Biochemist: A methionine lies amid a helical patch on our target, 2-amino-4-hydroxy-6-hydroxymethyldihydropteridine pyrophosphokinase from Idiomarinaceae.

The target sequence is: MQKYLCSLGSNLEPETHFPQAQVALKALSDDIRFSRNIPTSPVDMDTNNDFLNALFIIRTPMSANELKQKFNAIEEAMGRDRSDPQRSFKDRTIDIDILGRLEEKPPVPEYLTSLLPDLGLTS

The starting design, an 88-residue minibinder, is: SNRYYNEARGLGNISHEEAMEILKRMEAEVKAITDPKENAELKEDFELTLDYILAVIKDEKQRREIRNQGTAVSIMLIVFAIKVEKAQ

A model of the two together, with the target as the first chain:
Amino acid sequence: MQKYLCSLGSNLEPETHFPQAQVALKALSDDIRFSRNIPTSPVDMDTNNDFLNALFIIRTPMSANELKQKFNAIEEAMGRDRSDPQRSFKDRTIDIDILGRLEEKPPVPEYLTSLLPDLGLTS
Amino acid sequence: SNRYYNEARGLGNISHEEAMEILKRMEAEVKAITDPKENAELKEDFELTLDYILAVIKDEKQRREIRNQGTAVSIMLIVFAIKVEKAQ
């Protein structure tokens, strides 16, 4: 069993898409815990929409690669088009990222570090 | 193979009719689960998932809301695909 520190983000109707993604993520593991949600301003994106963000810890027997494949499937089911060369500049229904294995203290983006105490973690 | 995930990955904002066709194909795989207890539990989940999708389709057609309604269906199908995979 491995624990992963992960991030969840959305800047396209996040009040709808965040709960939908959380339903799918909770199906992947019985041991998953989310921080509170915070808004952040996008940097280097052509958008007027703020992101809604959370951190979460998921406990799973899956390798990081297997877990990433599950996250990619959830993102694609929510409309992400990985063949679009412009995808990094577009609004996202959902973004799900693995930051790393929890025991390895992976780097956390600065705009998310305030969420670490919600998960019992320090920066 | 991760056949369920490949079918679920293509859903995005697809039509509800397309989602129903995918769910029907998944039904055959539910029937292939040989453990009687797991088969009965997964069959019940299939019926609840189907009822939910039909309710969402009916509500969307009545309200004519384009935004995000396909993602609600897509998410329920991926959740169901995950449950089928765990039962195998």
């Amino acid at each position: 069993m491995q624990k992963y520190l992960c991030s969840l983000g959305s800047n396209l109707e996040p009040e709808t898409h965040f709960p939908q993604a959380q339903v799918a993520l909770k199906a992947l593991s019985d041991d998953i815990r989310f921080s509170r949600n915070i808004p952040t301003s996008p940097v280097d994106m052509d958008t007027n929409n703020d992101f809604l963000n959370a951190l979460f810890i998921i406990r799973t027997p899956m390798s990081a690669n297997e877990l990433k494949q599950k996250f990619n499937a959830i993102e694609e089911a929510m409309g992400r088009d990985r063949s679009d060369p412009q995808r990094s500049f577009k609004d996202r229904t959902i973004d799900i990222d693995i930051l790393g294995r929890l025991e390895e203290k992976p780097p956390v983006p600065e705009y998310l570090t305030s969420l670490l105490p919600d998960l019992g973690l320090t920066s | 193979s991760n056949r369920y995930y490949n079918e679920a990955r293509g859903l995005g904002n697809i039509s509800h009719e397309e989602a129903m066709e995918i769910l029907k194909r998944m039904e055959a795989e539910v029937k292939a689960i040989t453990d009687p207890k797991e088969n009965a539990e997964l069959k019940e989940d299939f019926e609840l998932t189907l009822d939910y999708i039909l309710a969402v389709i009916k509500d969307e057609k009545q309200r004519r809301e384009i935004r995000n309604q396909g993602t609600a269906v897509s998410i329920m199908l991926i959740v169901f695909a995950i449950k089928v995979e765990k039962a195998q």

How do they meet?

Structural biologist: Mainly through the binder's fourth helix. All structures and binding effects here are computed, not measured. Each step is compared with the incumbent, the best design so far.

Biochemist: What does Thr71→Ser do?

Structural biologist: The binder's Thr71, in helix 4, touches target His17 and Met78 and hydrogen-bonds to Gln20. The replacement is computed to be unfavorable. The binder can't be placed reliably, perhaps because serine offers Met78 too little surface.

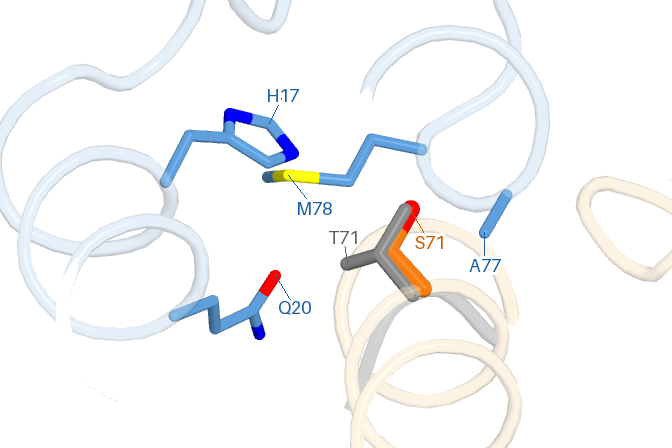
Thr71→Ser near target His17, Gln20 and Met78, with the old side chain gray, the new one orange and target residues blue. These views use one predicted model apiece and draw its polar contacts as dashes; the description keeps to bonds found in a majority of the models.

Biochemist: And Arg9→Leu, in helix 1?

Structural biologist: Arg9 rests against target Ala73 and forms a salt bridge with Glu76. The calculation disfavors leucine and yields no dependable complex. Losing the charge pair is a plausible cause.

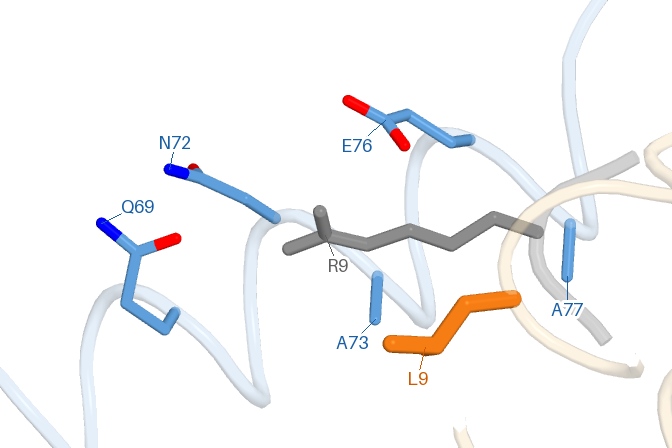
Arg9→Leu near target Ala73 and Glu76.

Biochemist: What about Val79→Glu, in helix 4?

Structural biologist: Val79 nestles among target Val23, Ala24 and Ala27. Glutamate is disfavored, and the binding geometry becomes uncertain. These nonpolar neighbors probably can't compensate a charge for the water it sheds.

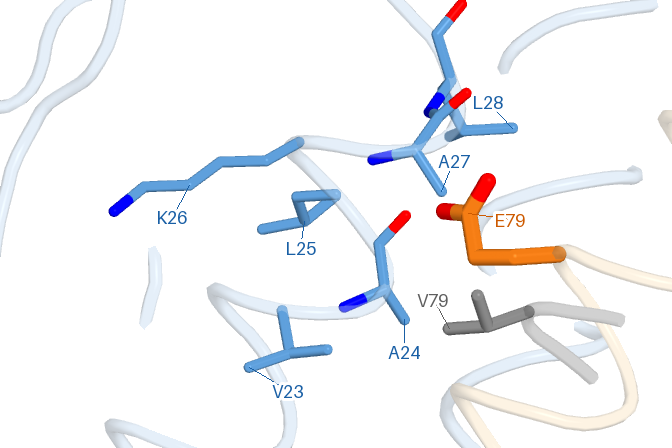
Val79→Glu laid onto the earlier design's pose, near target Val23, Ala24 and Ala27.

Biochemist: Then Val79→Gly, facing the same patch?

Structural biologist: That is also computed to be unfavorable, with no trustworthy placement. Glycine can loosen a helix, but the likely common thread is that both replacements remove valine's hydrophobic contact.

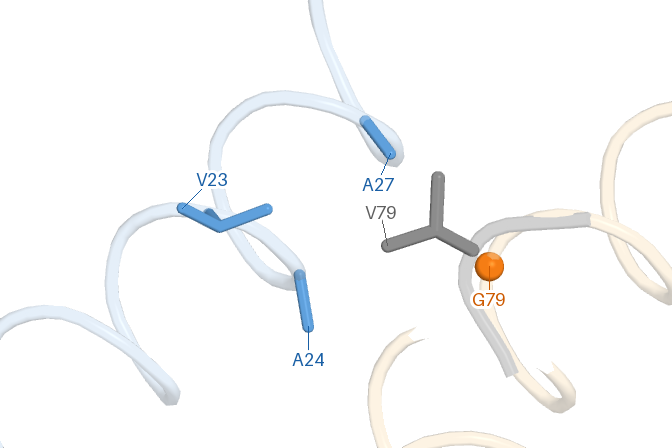
Val79→Gly laid onto the earlier design's pose, near target Val23, Ala24 and Ala27.

Biochemist: How does Thr71→Asn fare?

Structural biologist: We again start from threonine against target His17, Gln20 and Met78. This step is strongly favored by the calculation and gives the new incumbent. Asn71 keeps the Gln20 hydrogen bond and Met78 contact, and adds a hydrogen bond to the target's Gly79 backbone.

The binder also shifts. In helix 3, its Glu47 meets target Arg80, while its Asp51 pairs with Arg80 and touches Arg82. In helix 1, Tyr5 leaves target Lys70, and Arg9 loses its Ala73 contact and Glu76 salt bridge. An amide both donates and accepts hydrogen bonds, so it may encourage this arrangement by linking Gln20 to the loop.

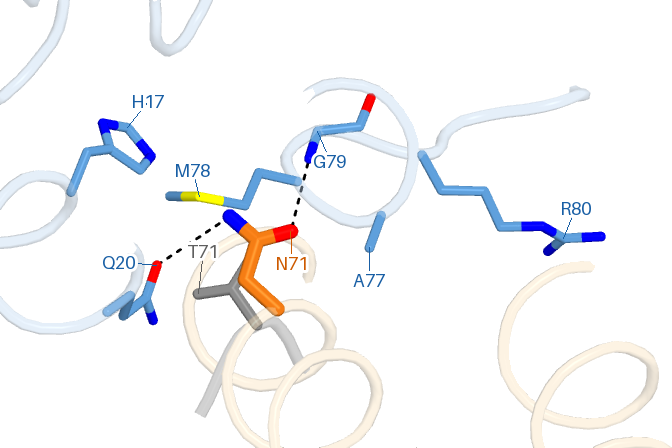
Thr71→Asn near target Gln20, Met78, Gly79 and Arg80.

Biochemist: With Asn71 carried forward, what about Arg67→Glu?

Structural biologist: Arg67, in helix 4, now forms a salt bridge with target Asp81. Reversing its charge is strongly disfavored, and no reliable complex emerges. Repulsion between the carboxylates is the likely reason.

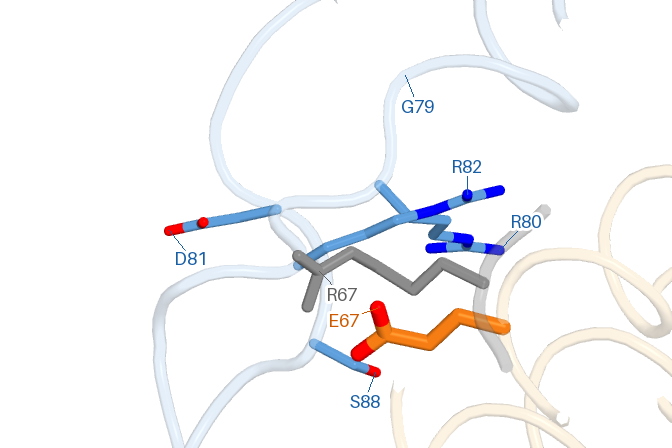
Arg67→Glu near target Arg80, Asp81 and Arg82.

Biochemist: And Arg63→Tyr, one helical turn earlier?

Structural biologist: Arg63 also pairs with target Asp81, and hydrogen-bonds to Ser83. Tyrosine is computed to be highly unfavorable, leaving the binder's position unresolved. A neutral ring presumably can't stand in for the positive charge beside Asp81.

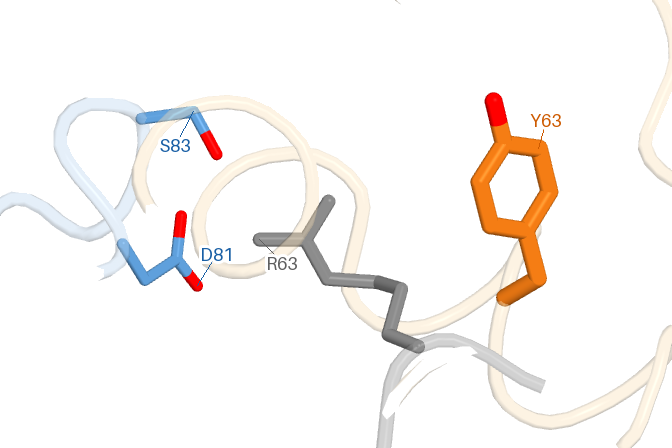
Arg63→Tyr laid onto the earlier design's pose, near target Asp81 and Ser83.

Biochemist: What happens with Ile75→Thr?

Structural biologist: Ile75, midway along helix 4, lies against target Gln20, Val23, Ala24 and Met78. The replacement is disfavored. Threonine retains only Gln20, and the binder loses contacts along the target's Arg80 to Arg82 stretch, although its Ile78 gains Ala77 and its Val79 gains Ala24. A smaller, polar side chain probably underfills this hydrophobic spot.

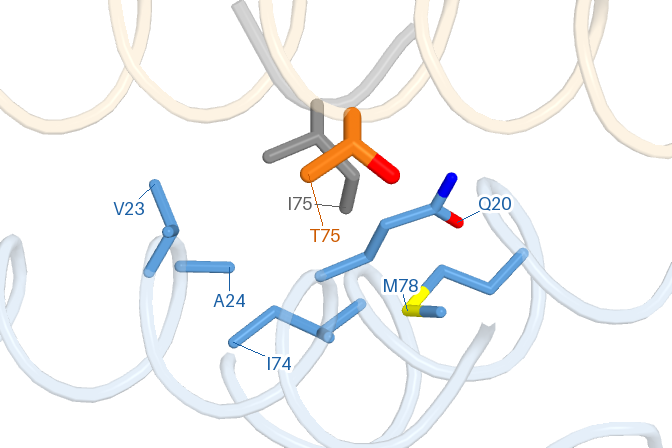
Ile75→Thr near target Gln20, Val23, Ala24 and Met78.

Biochemist: How about Asn71→Tyr?

Structural biologist: Asn71 links target Gln20, Met78 and Gly79. Tyrosine is computed to be unfavorable. It touches target His17, Met78, Gly79 and Thr93, and bonds to Gln20 through its own backbone. But the binder moves, and Glu47 and Asp51 lose contacts with the target's loop arginines. The ring's bulk may force that trade.

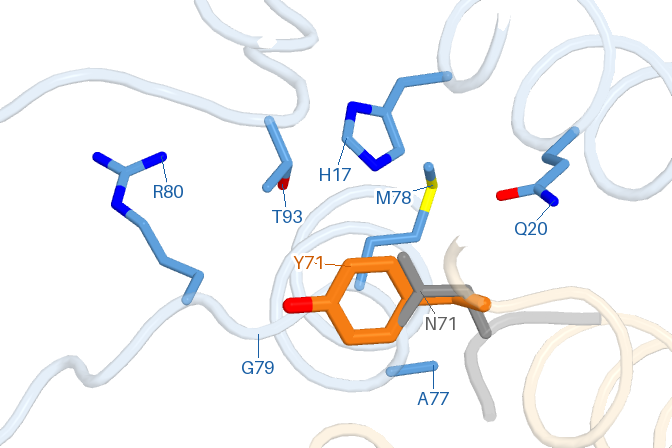
Asn71→Tyr near target His17, Gln20, Met78, Gly79 and Thr93.

Biochemist: And Leu50→Asp, in helix 3?

Structural biologist: Leu50 only grazes target Arg80. The calculation strongly disfavors aspartate and can't place the binder with confidence. That faint contact doesn't explain the result; aspartate might disturb the binder's own fold.

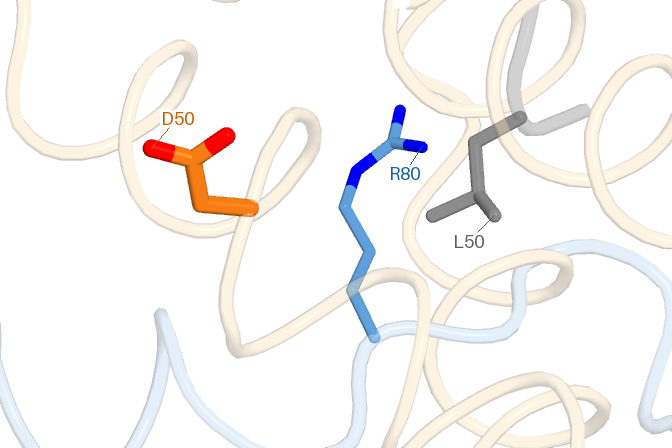
Leu50→Asp laid onto the earlier design's pose, near target Arg80.

Biochemist: What does Asn71→Arg give?

Structural biologist: Compared with asparagine, which contacts target Gln20, Met78 and Gly79, arginine is disfavored. It hydrogen-bonds to His17 and Gln20 and touches Met78, but the Gly79 bond disappears, as do contacts from binder Glu47, Asp51 and Leu54 to target Arg80 and Asp81. Together with serine and tyrosine, this suggests the site suits a compact amide that reaches the loop without crowding it.

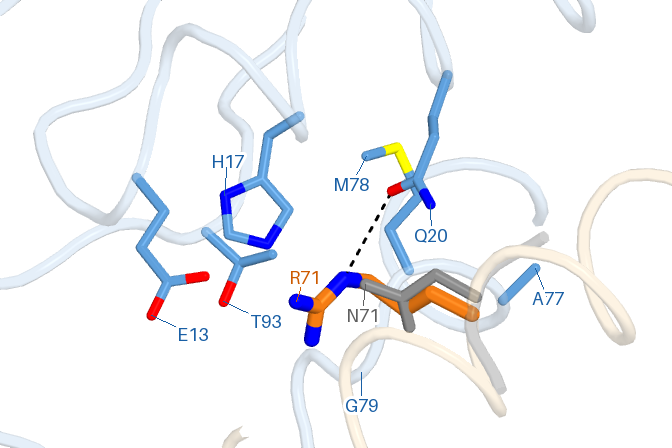
Asn71→Arg near target His17, Gln20, Met78 and Gly79.

Biochemist: What about Lys86→Ile, near the end of helix 4?

Structural biologist: Lys86 hydrogen-bonds to the backbone of target Ala27 and leans on Leu28. The step is computed to be unfavorable. Isoleucine keeps Leu28 but loses the hydrogen bond. Elsewhere, binder Ile78 gains target Ala77, while binder Asp51 loses its Arg80 salt bridge. The position seems to need a side-chain donor.

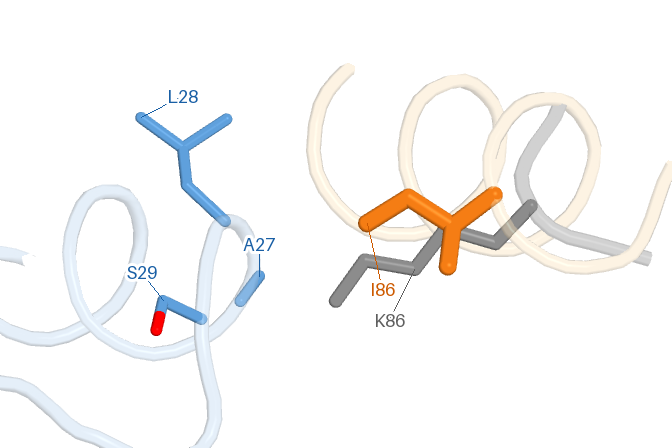
Lys86→Ile near target Ala27, Leu28 and Ser29.

Biochemist: And Asp51→Thr, in helix 3?

Structural biologist: Asp51 forms salt bridges with target Arg80 and Arg82. Threonine is strongly disfavored by the calculation, with no convincing bound arrangement. Its neutral hydroxyl is probably a poor substitute for a carboxylate between arginines.

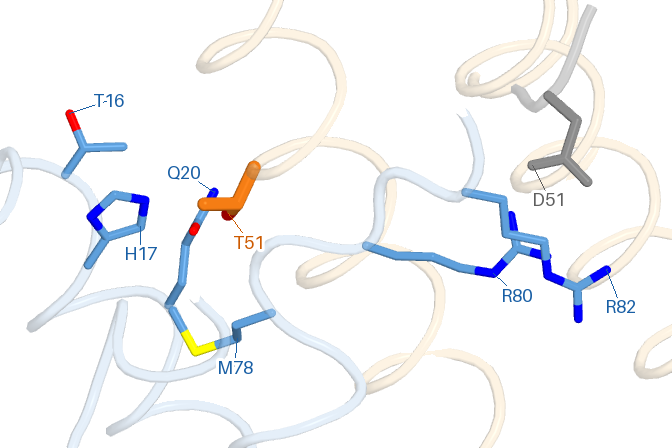
Asp51→Thr laid onto the earlier design's pose, near target Arg80 and Arg82.

Biochemist: How does Lys86→Arg fare?

Structural biologist: Lysine's partners are still the target's Ala27 backbone and Leu28. Arginine is computed to be favorable, and this design becomes the incumbent. Arg86 keeps both, touches Ser29 and forms a salt bridge with Asp30, while binder Ile78 gains target Ala77. The longer side chain and broad guanidinium group likely let it serve the backbone and the acid together.

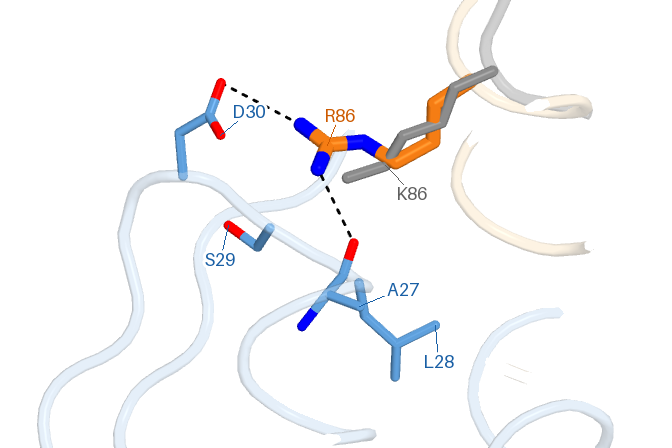
Lys86→Arg near target Ala27, Leu28, Ser29 and Asp30.

Biochemist: With Asn71 and Arg86 in place, what about Ile78→Leu?

Structural biologist: Ile78, in helix 4, sits against target Ala77. The calculation favors leucine, which joins the incumbent. Leu78 contacts target Ala73 and Ile74 instead, and binder Ile75 lets go of Gln20. Branching farther from the backbone may fit this nonpolar surface better, and leucine generally suits helices.

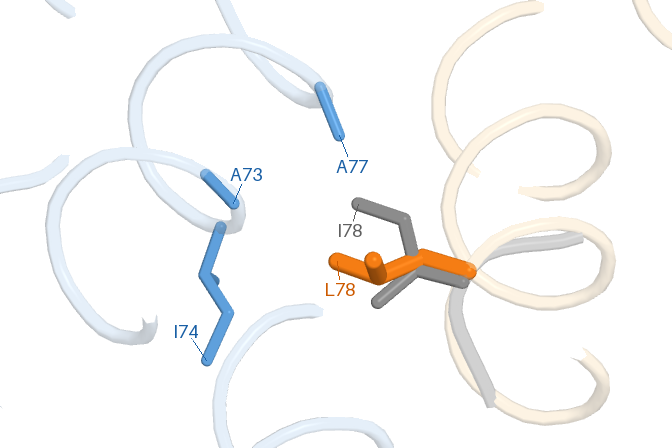
Ile78→Leu near target Ala73, Ile74 and Ala77.

Biochemist: And Glu21→Ser, in helix 2?

Structural biologist: Glu21 has no persistent partner on the target. The replacement is computed to be roughly neutral, so the incumbent stays. Serine finds no partner either, as expected away from the interface.

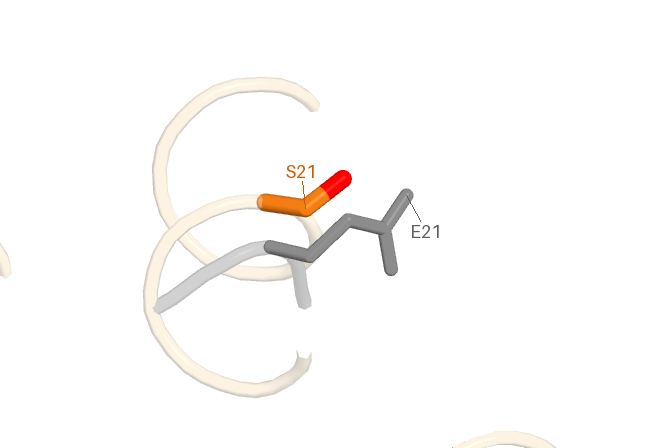
Glu21→Ser, with no target residue close enough to be drawn.

Biochemist: Which design comes out best overall?

Structural biologist: The one carrying Thr71→Asn/Ile78→Leu/Lys86→Arg. It is strongly favored over the start, and its interface is predicted with confidence.

Its sequence is: SNRYYNEARGLGNISHEEAMEILKRMEAEVKAITDPKENAELKEDFELTLDYILAVIKDEKQRREIRNQGNAVSIMLLVFAIKVERAQ

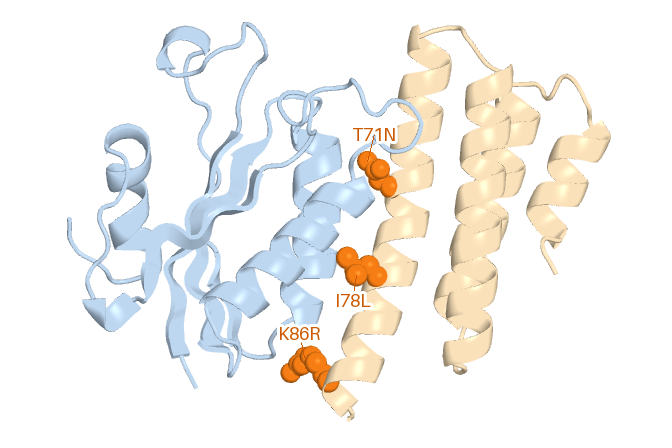
The whole final complex, with the target pale blue, the binder pale orange and side chains that differ from the start as orange spheres.

Biochemist: So what does this target want from a binder?

Structural biologist: The predictions favor a hydrophobic stripe along helix 4. Binder Ile75 covers target Val23, Ala24 and Met78; Leu78 meets Ala73 and Ile74; and Val79 and Ile82 continue across Ala27 and Leu28.

Polar groups flank that stripe. At one end, the binder's compact Asn71 bonds to target Gln20, Asn68 to Glu13 and His17, and Ser74 to the Ala77 backbone. At the other, binder Glu85 pairs with target Lys70, and the long, positive Arg86 reaches Asp30 and the Ala27 backbone. Binder Arg64 and Glu47 add salt bridges to target Glu13 and Arg82, respectively. Of these positions, only 71, 75, 78, 79 and 86 are tested by replacement.

Biochemist: And what should a designer avoid?

Structural biologist: The predictions disfavor a small polar residue at binder position 75, glutamate or glycine at 79, serine or bulky side chains at 71, and losing the donor at 86. They also favor keeping Leu50, the negative Asp51 and the positive Arg63 and Arg67. These aren't among the final model's main contacts, but in an earlier incumbent they face the target's charged loop, and each replacement tried there is computed to be highly unfavorable.